# Substitutions in a nanobody directed at RPB4

The target is RPB4 from Hepatospora eriocheir, possibly a single domain of it: MFELGEENRKASIPEVYHIMNEIKDRYQYNNSNRAIVFRETFEYVRELNQIENSKDLENLKKLLKEEFYLKGDDISSLLSLFPSTVVEVRALIPTLKYIDDEIIKQFLNQMKKIKK

The starting binder is a nanobody of 125 residues: EVQLVESGGGLVQPGGSLRLSCAASGFTLSGGLAAWFRQAPGKEREGVSGIRTLIGTTYYADSVKGRFTISSDNAKNTVYLQMNSLRPEDTAVYYCARQVPEGADYRWIDATYYWGKGTLVTVSS

Modelled complex:
């Protein structure tokens, strides 16, 4: 679990992926236990990541915060779980349960545009 | 402090057009909803139109759909309402509204807003 700077929230899977991707060369040929754990963790996070482009990630985070005023942990949950339907959002992220369907559909449409 | 200043109101004949402007000052509001509401004498304030300023989604009351167009210029922190084919029943004070970022309600009609002081639109019969 990672904390992101001054926001004091849990990091999302894509955020962890891109941080680890930036430093992966430090662990490429090292056989220490720390390096082995790093590479295994990175591969796991890579398999779960839905956002390959780091610029797209930053733009989506900004949009979810500034257009829809979503809270930091809800943004992290959306980025990590990457739901595709209103039903999934409400089932997986209880703090968003009472948001109107139209609004959930709008931010899901924005997320869909950047999925790879 | 956020201040919203409407302009463009006035007297117009039925069938005419007006363009309302709403400039925000005090600080720049990035993203979120902007909207126009109106209140005719003896009536409750009602929603006219809304826009999500970053993604461009627009909303209209049924009574104005096809006649009014909302738009935003984010660089100027300004929201516009183009009102065409005006009718006497459009006579009202028109209020600009910008979403409070800490509001709990995300639907345009139910959002928490900063409010402007209003501009009078009179459509003479």

The site comprises the target's helical residues L63, E66–F68, D74, E102, I103, Q106 and Q110, and loop residues Y69–K71, T95, L96, I99 and D100. Initially, the binder's CDR1 meets target E66 and E67, CDR2 reaches from L63 across to Q110, and CDR3 lies against Y69 and its surroundings. Numbering is sequential along each chain and follows no antibody scheme.

All structures and outcomes here are computed predictions, plausible but untested by experiment. Each candidate carries substitutions in the binder and is compared with the baseline, the best design up to that point.

## 1. G31N and P101I

Predicted affinity class for G31N with P101I: severely compromised. In the baseline, G31 in CDR1 grazes target E66, E67 and Y69, while P101 in CDR3 rests against Y69. The candidate has no reliable bound arrangement. Both substitutions alter backbone flexibility, so either could be responsible.

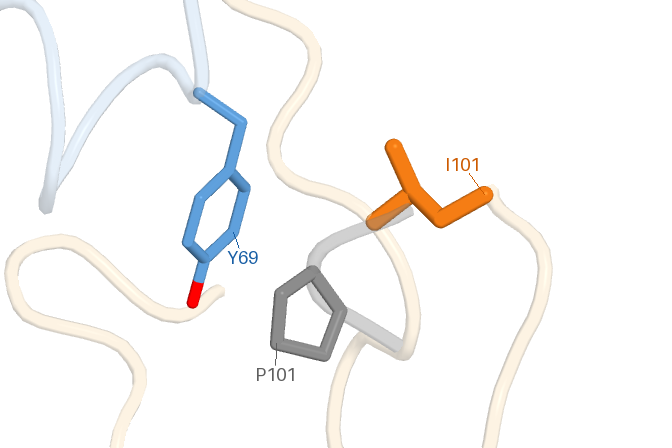
P101I beside target Y69, overlaid on the earlier pose, with the old side chain gray, the new one orange and target residues blue. Throughout, dashed lines are the polar contacts of just the one model drawn; the text goes by what most predictions agree on, which may be fewer bonds.

## 2. T57I and Y106F

The prediction for T57I with Y106F is that binding is sharply down. T57 in CDR2 only brushes target Q106. Y106 in CDR3 contacts target F68, Y69, I99 and I103 and hydrogen-bonds to the Y69 backbone. Each substitution removes a hydroxyl, but with no dependable complex their effects cannot be separated.

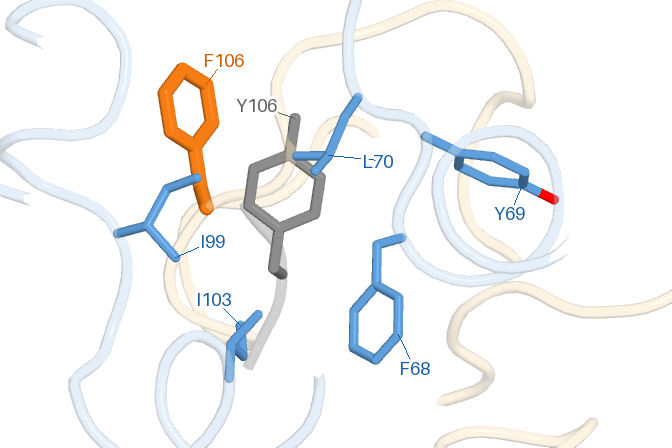
Y106F among target F68, Y69, I99 and I103.

## 3. I55V and R107P

Carrying I55V and R107P, the binder is expected to be greatly impaired relative to the baseline. I55 lies against target L63, E67 and Q110, and R107 against D100. Valine shortens the former, while proline removes a positive charge and constrains CDR3. The model cannot place this candidate convincingly.

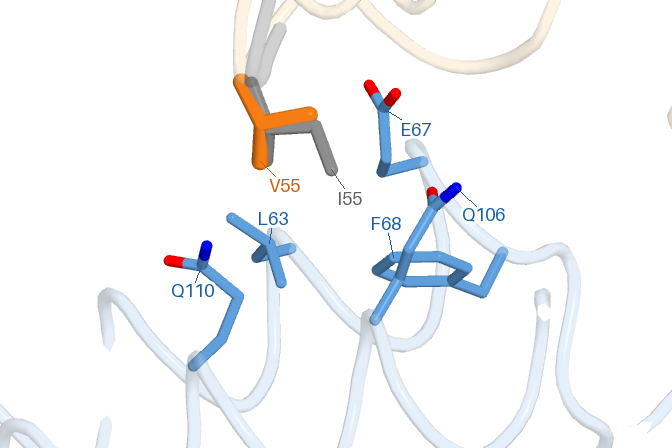
I55V near target L63, E67 and Q110.

## 4. G31N and G32D

Predicted affinity class for G31N with G32D: heavily compromised. The G32 backbone hydrogen-bonds to target E66 and E67 in the baseline, whereas the candidate finds no settled position. Replacing both glycines may distort CDR1, and aspartate would bring negative charge toward these glutamates.

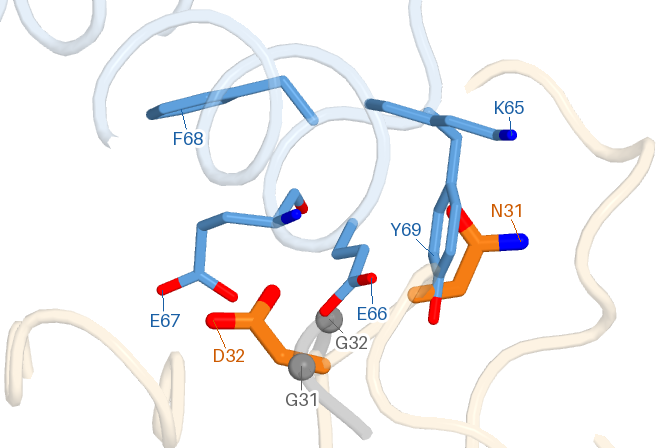
G32D and G31N overlaid on the earlier pose, near target E66, E67 and Y69.

## 5. S30R and G32N

For S30R with G32N, the computed call is that binding is far down. S30 and G32 both hydrogen-bond to target E66 in the baseline. Although arginine could complement that acid, no credible complex forms, perhaps again because glycine 32 is lost.

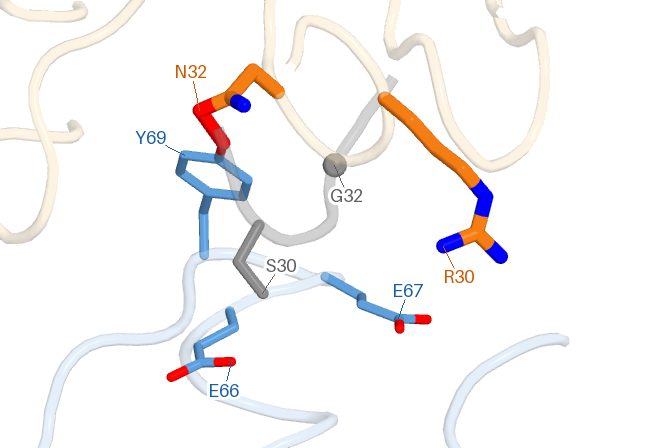
G32N and S30R beside target E66, E67 and Y69.

## 6. A34V and Y106N

Carrying A34V and Y106N, the binder is improved in predicted binding and becomes the baseline. Position 34 makes no steady target contact before or after. N106 gives up the tyrosine's packing and hydrogen bond, merely grazing target I103. However, binder R98 now hydrogen-bonds to target Y69, and binder D105 meets I103. CDR3 may be resettling, though neither substitution can be credited alone.

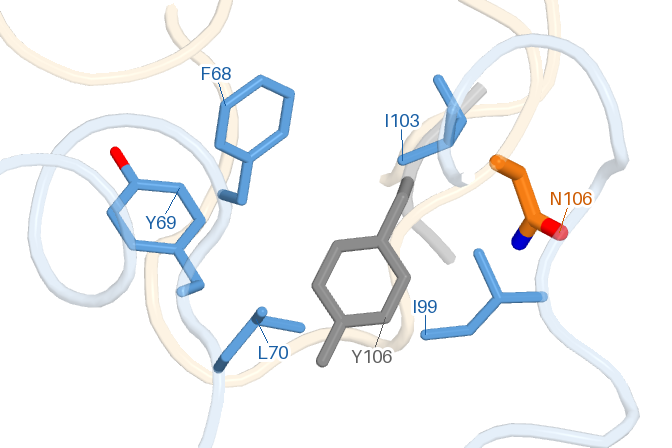
Y106N with target F68, Y69, I99 and I103.

## 7. P101S

Predicted affinity class for P101S: severely compromised. Proline packs against target Y69, and with serine the binder has no trustworthy placement. This lone substitution suggests that the ring matters, through its contact or by stiffening CDR3, consistent with the P101I candidate.

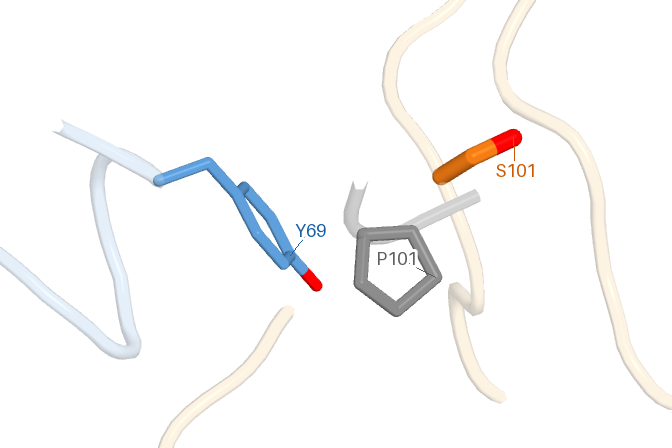
P101S next to target Y69.

## 8. Q99S and R107E

The model's call for Q99S with R107E is that binding is steeply down. Q99 contacts target Y69, and R107 contacts target D100. Serine has less reach, and glutamate would set one acid against another. Either could explain the absence of a well-defined complex.

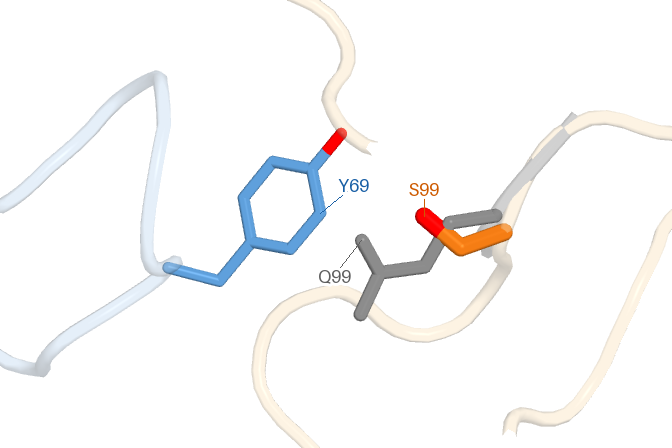
Q99S overlaid on the earlier pose, beside target Y69.

## 9. V100T

Carrying V100T, the binder is predicted to bind better and replaces the baseline. Valine has no persistent target contact, and the similarly shaped but polar threonine only skims target Y69. The benefit is probably indirect: binder A104 now rests on Y69, while binder D105 moves from target I103 to I99 and forms a backbone-to-backbone hydrogen bond with D100.

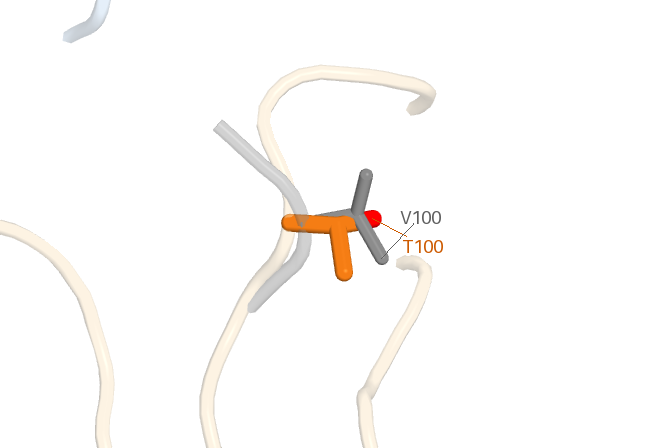
V100T, with no target residue close enough to be drawn.

## 10. G31E and G32A

Predicted affinity class for G31E with G32A: greatly compromised. In the current baseline, the G31 backbone hydrogen-bonds to target Y69, and that of G32 to E66 and E67. The candidate cannot be positioned reliably. This close approach may leave little room for side chains, especially acidic ones.

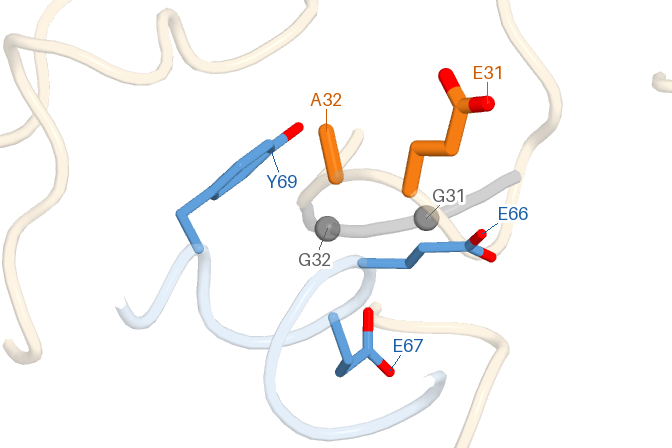
G32A and G31E overlaid on the earlier pose, near target E66, E67 and Y69.

## 11. R52M and D105Y

For R52M with D105Y, the prediction is that binding is up, and both enter the baseline. M52 loses the arginine's hydrogen bonds to target E67 and Q106 but packs against F68 and Q106. Y105 keeps the backbone bond to target D100 and extends its packing from I99 to L70 and L96. Binder T57 now contacts and hydrogen-bonds to Q106, while binder Y59 transfers its bond from Q106 to E102. Exchanging charges for hydrophobic bulk plausibly suits these nonpolar surfaces, although the individual contributions are unknown.

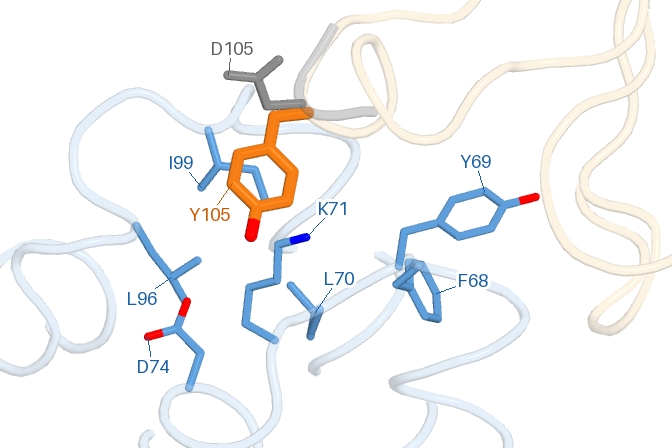
D105Y among target L70, L96 and I99.

## 12. G31N and T57K

Carrying G31N and T57K, the binder is far weaker than the baseline in predicted binding. The baseline's hydrogen bonds from G31 to target Y69 and from T57 to target Q106 are both at stake, and no convincing complex emerges. Lysine may be too long, but G31N remains equally suspect.

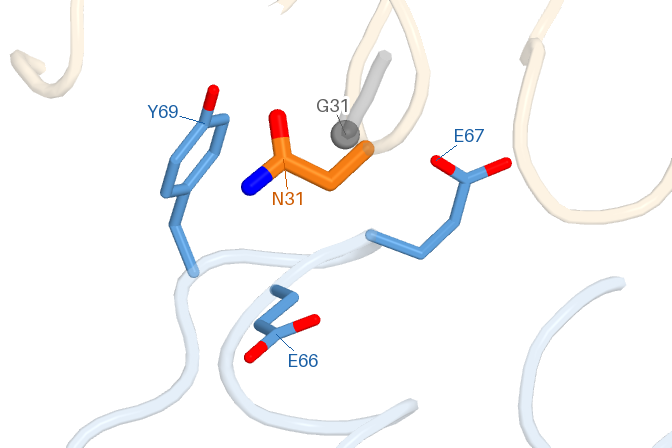
G31N overlaid on the earlier pose, near target E66, E67 and Y69.

## 13. Q99F and A104W

Predicted affinity class for Q99F with A104W: strongly compromised. Both positions still pack against target Y69, and W104 also reaches I99 and I103 and hydrogen-bonds to the F68 backbone. Binder Y105, however, loses target L70, I99 and its backbone bond to D100, engaging K71 and D74 instead. The added bulk appears to displace Y105, at a cost the new contacts do not repay.

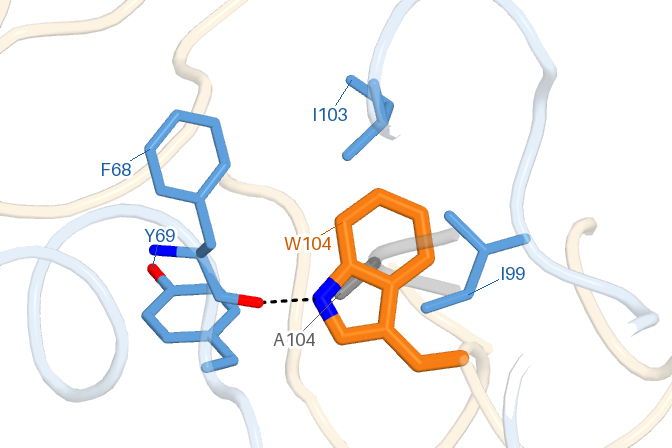
A104W among target F68, Y69, I99 and I103, with the old binder overlaid on the new pose.

## 14. G31S and I55V

The computed call for G31S with I55V is that binding is sharply down, with no dependable placement. Serine may disturb the G31 backbone bond to target Y69, and valine offers less surface to target L63, E67 and Q110. Neither change is tested alone.

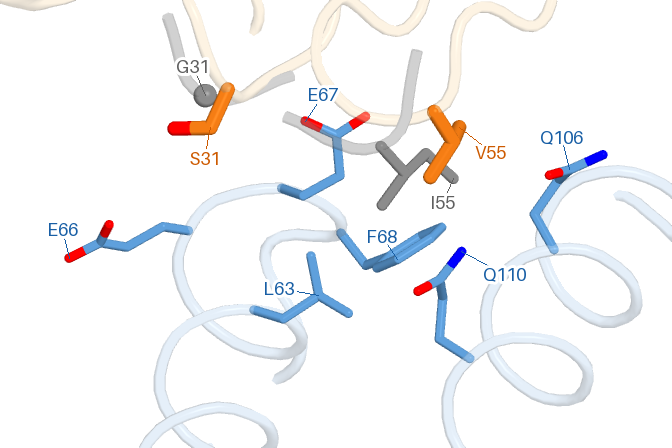
I55V and G31S with target L63, E66, E67 and Q110.

## 15. M52N and N106I

Carrying M52N and N106I, the binder is expected to be severely impaired, and its position is unresolved. M52 packs against target F68 and Q106, whereas N106 only brushes target D100 and I103. The shorter asparagine at 52 may forfeit that packing, though isoleucine could also disturb CDR3.

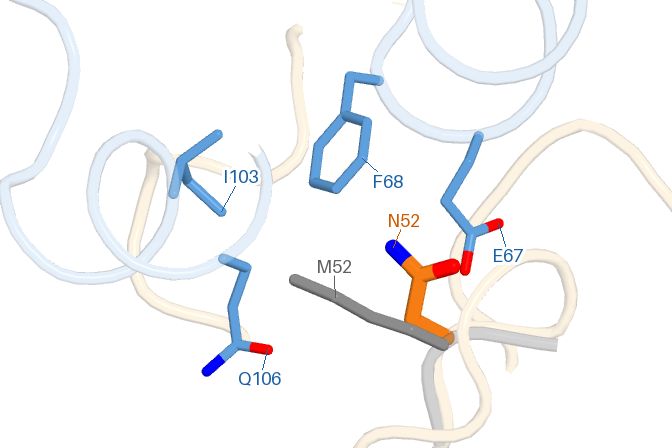
M52N overlaid on the earlier pose, near target F68 and Q106.

## 16. T57R and R98Y

Predicted affinity class for T57R with R98Y: heavily compromised. In the baseline, T57 hydrogen-bonds to target Q106 and R98 to target Y69. The replacements can also donate hydrogen bonds, but their different shapes may not fit, and the model finds no secure arrangement.

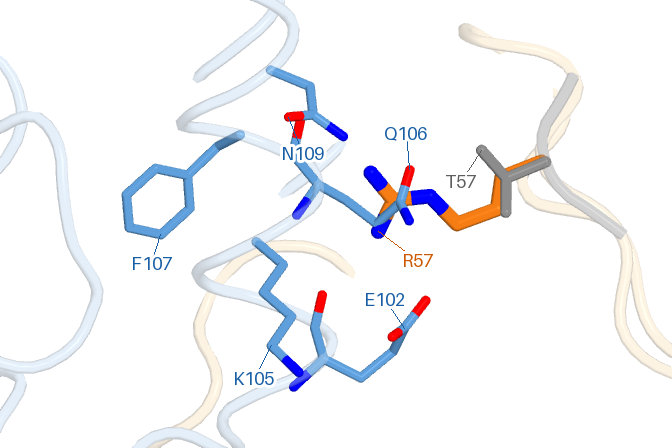
T57R overlaid on the earlier pose, near target E102, K105 and Q106.

## 17. M52S

For M52S, the prediction is that binding is far down. Methionine's packing against target F68 and Q106 gives way to no reliable complex. Since arginine and methionine both reach F68, while the serine and asparagine candidates fare poorly, this position probably needs length.

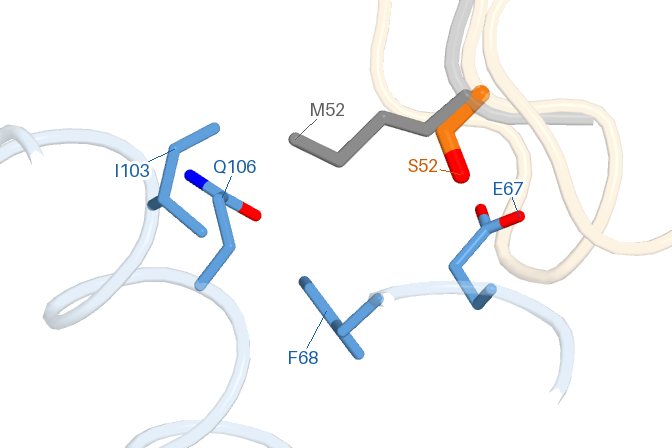
M52S overlaid on the earlier pose, near target F68 and Q106.

## The resulting design and the target's preferences

The best design is candidate 11, combining A34V, R52M, V100T, D105Y and Y106N. Its interface is modelled with confidence, and its predicted binding is far better than at the start.

Its sequence is: EVQLVESGGGLVQPGGSLRLSCAASGFTLSGGLVAWFRQAPGKEREGVSGIMTLIGTTYYADSVKGRFTISSDNAKNTVYLQMNSLRPEDTAVYYCARQTPEGAYNRWIDATYYWGKGTLVTVSS

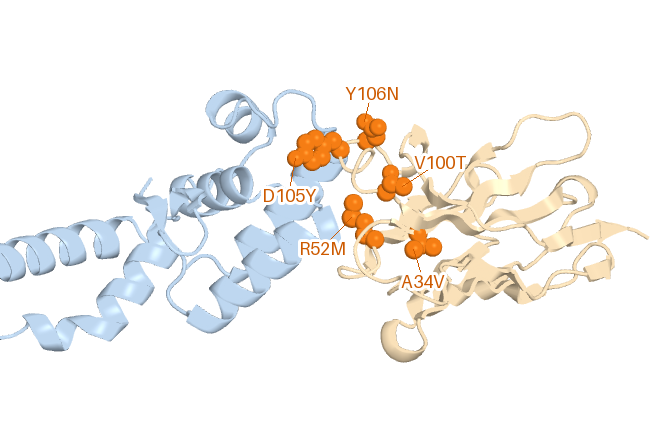
The final complex, with the target pale blue, the binder pale orange and side chains that differ from the start as orange spheres.

The predictions favor a binder that surrounds target Y69, with P101, Q99 and a small A104 packing against it and R98 and the G31 backbone supplying hydrogen bonds. They favor an aromatic Y105 against target L70, L96 and I99, with R107 beside target D100. In CDR2, the favored arrangement has a long side chain at 52 against target F68, aliphatic L54 and I55 over L63 and E67, and the hydroxyl-bearing T57 and Y59 facing Q106 and E102. Threonine at binder position 100 appears to help indirectly.

The predictions argue against shortening residue 52 or replacing P101, each tested singly. On the weaker evidence of paired substitutions, they also discourage replacing G31 or G32, trimming I55, altering T57 or R107, and placing bulky rings together at 99 and 104.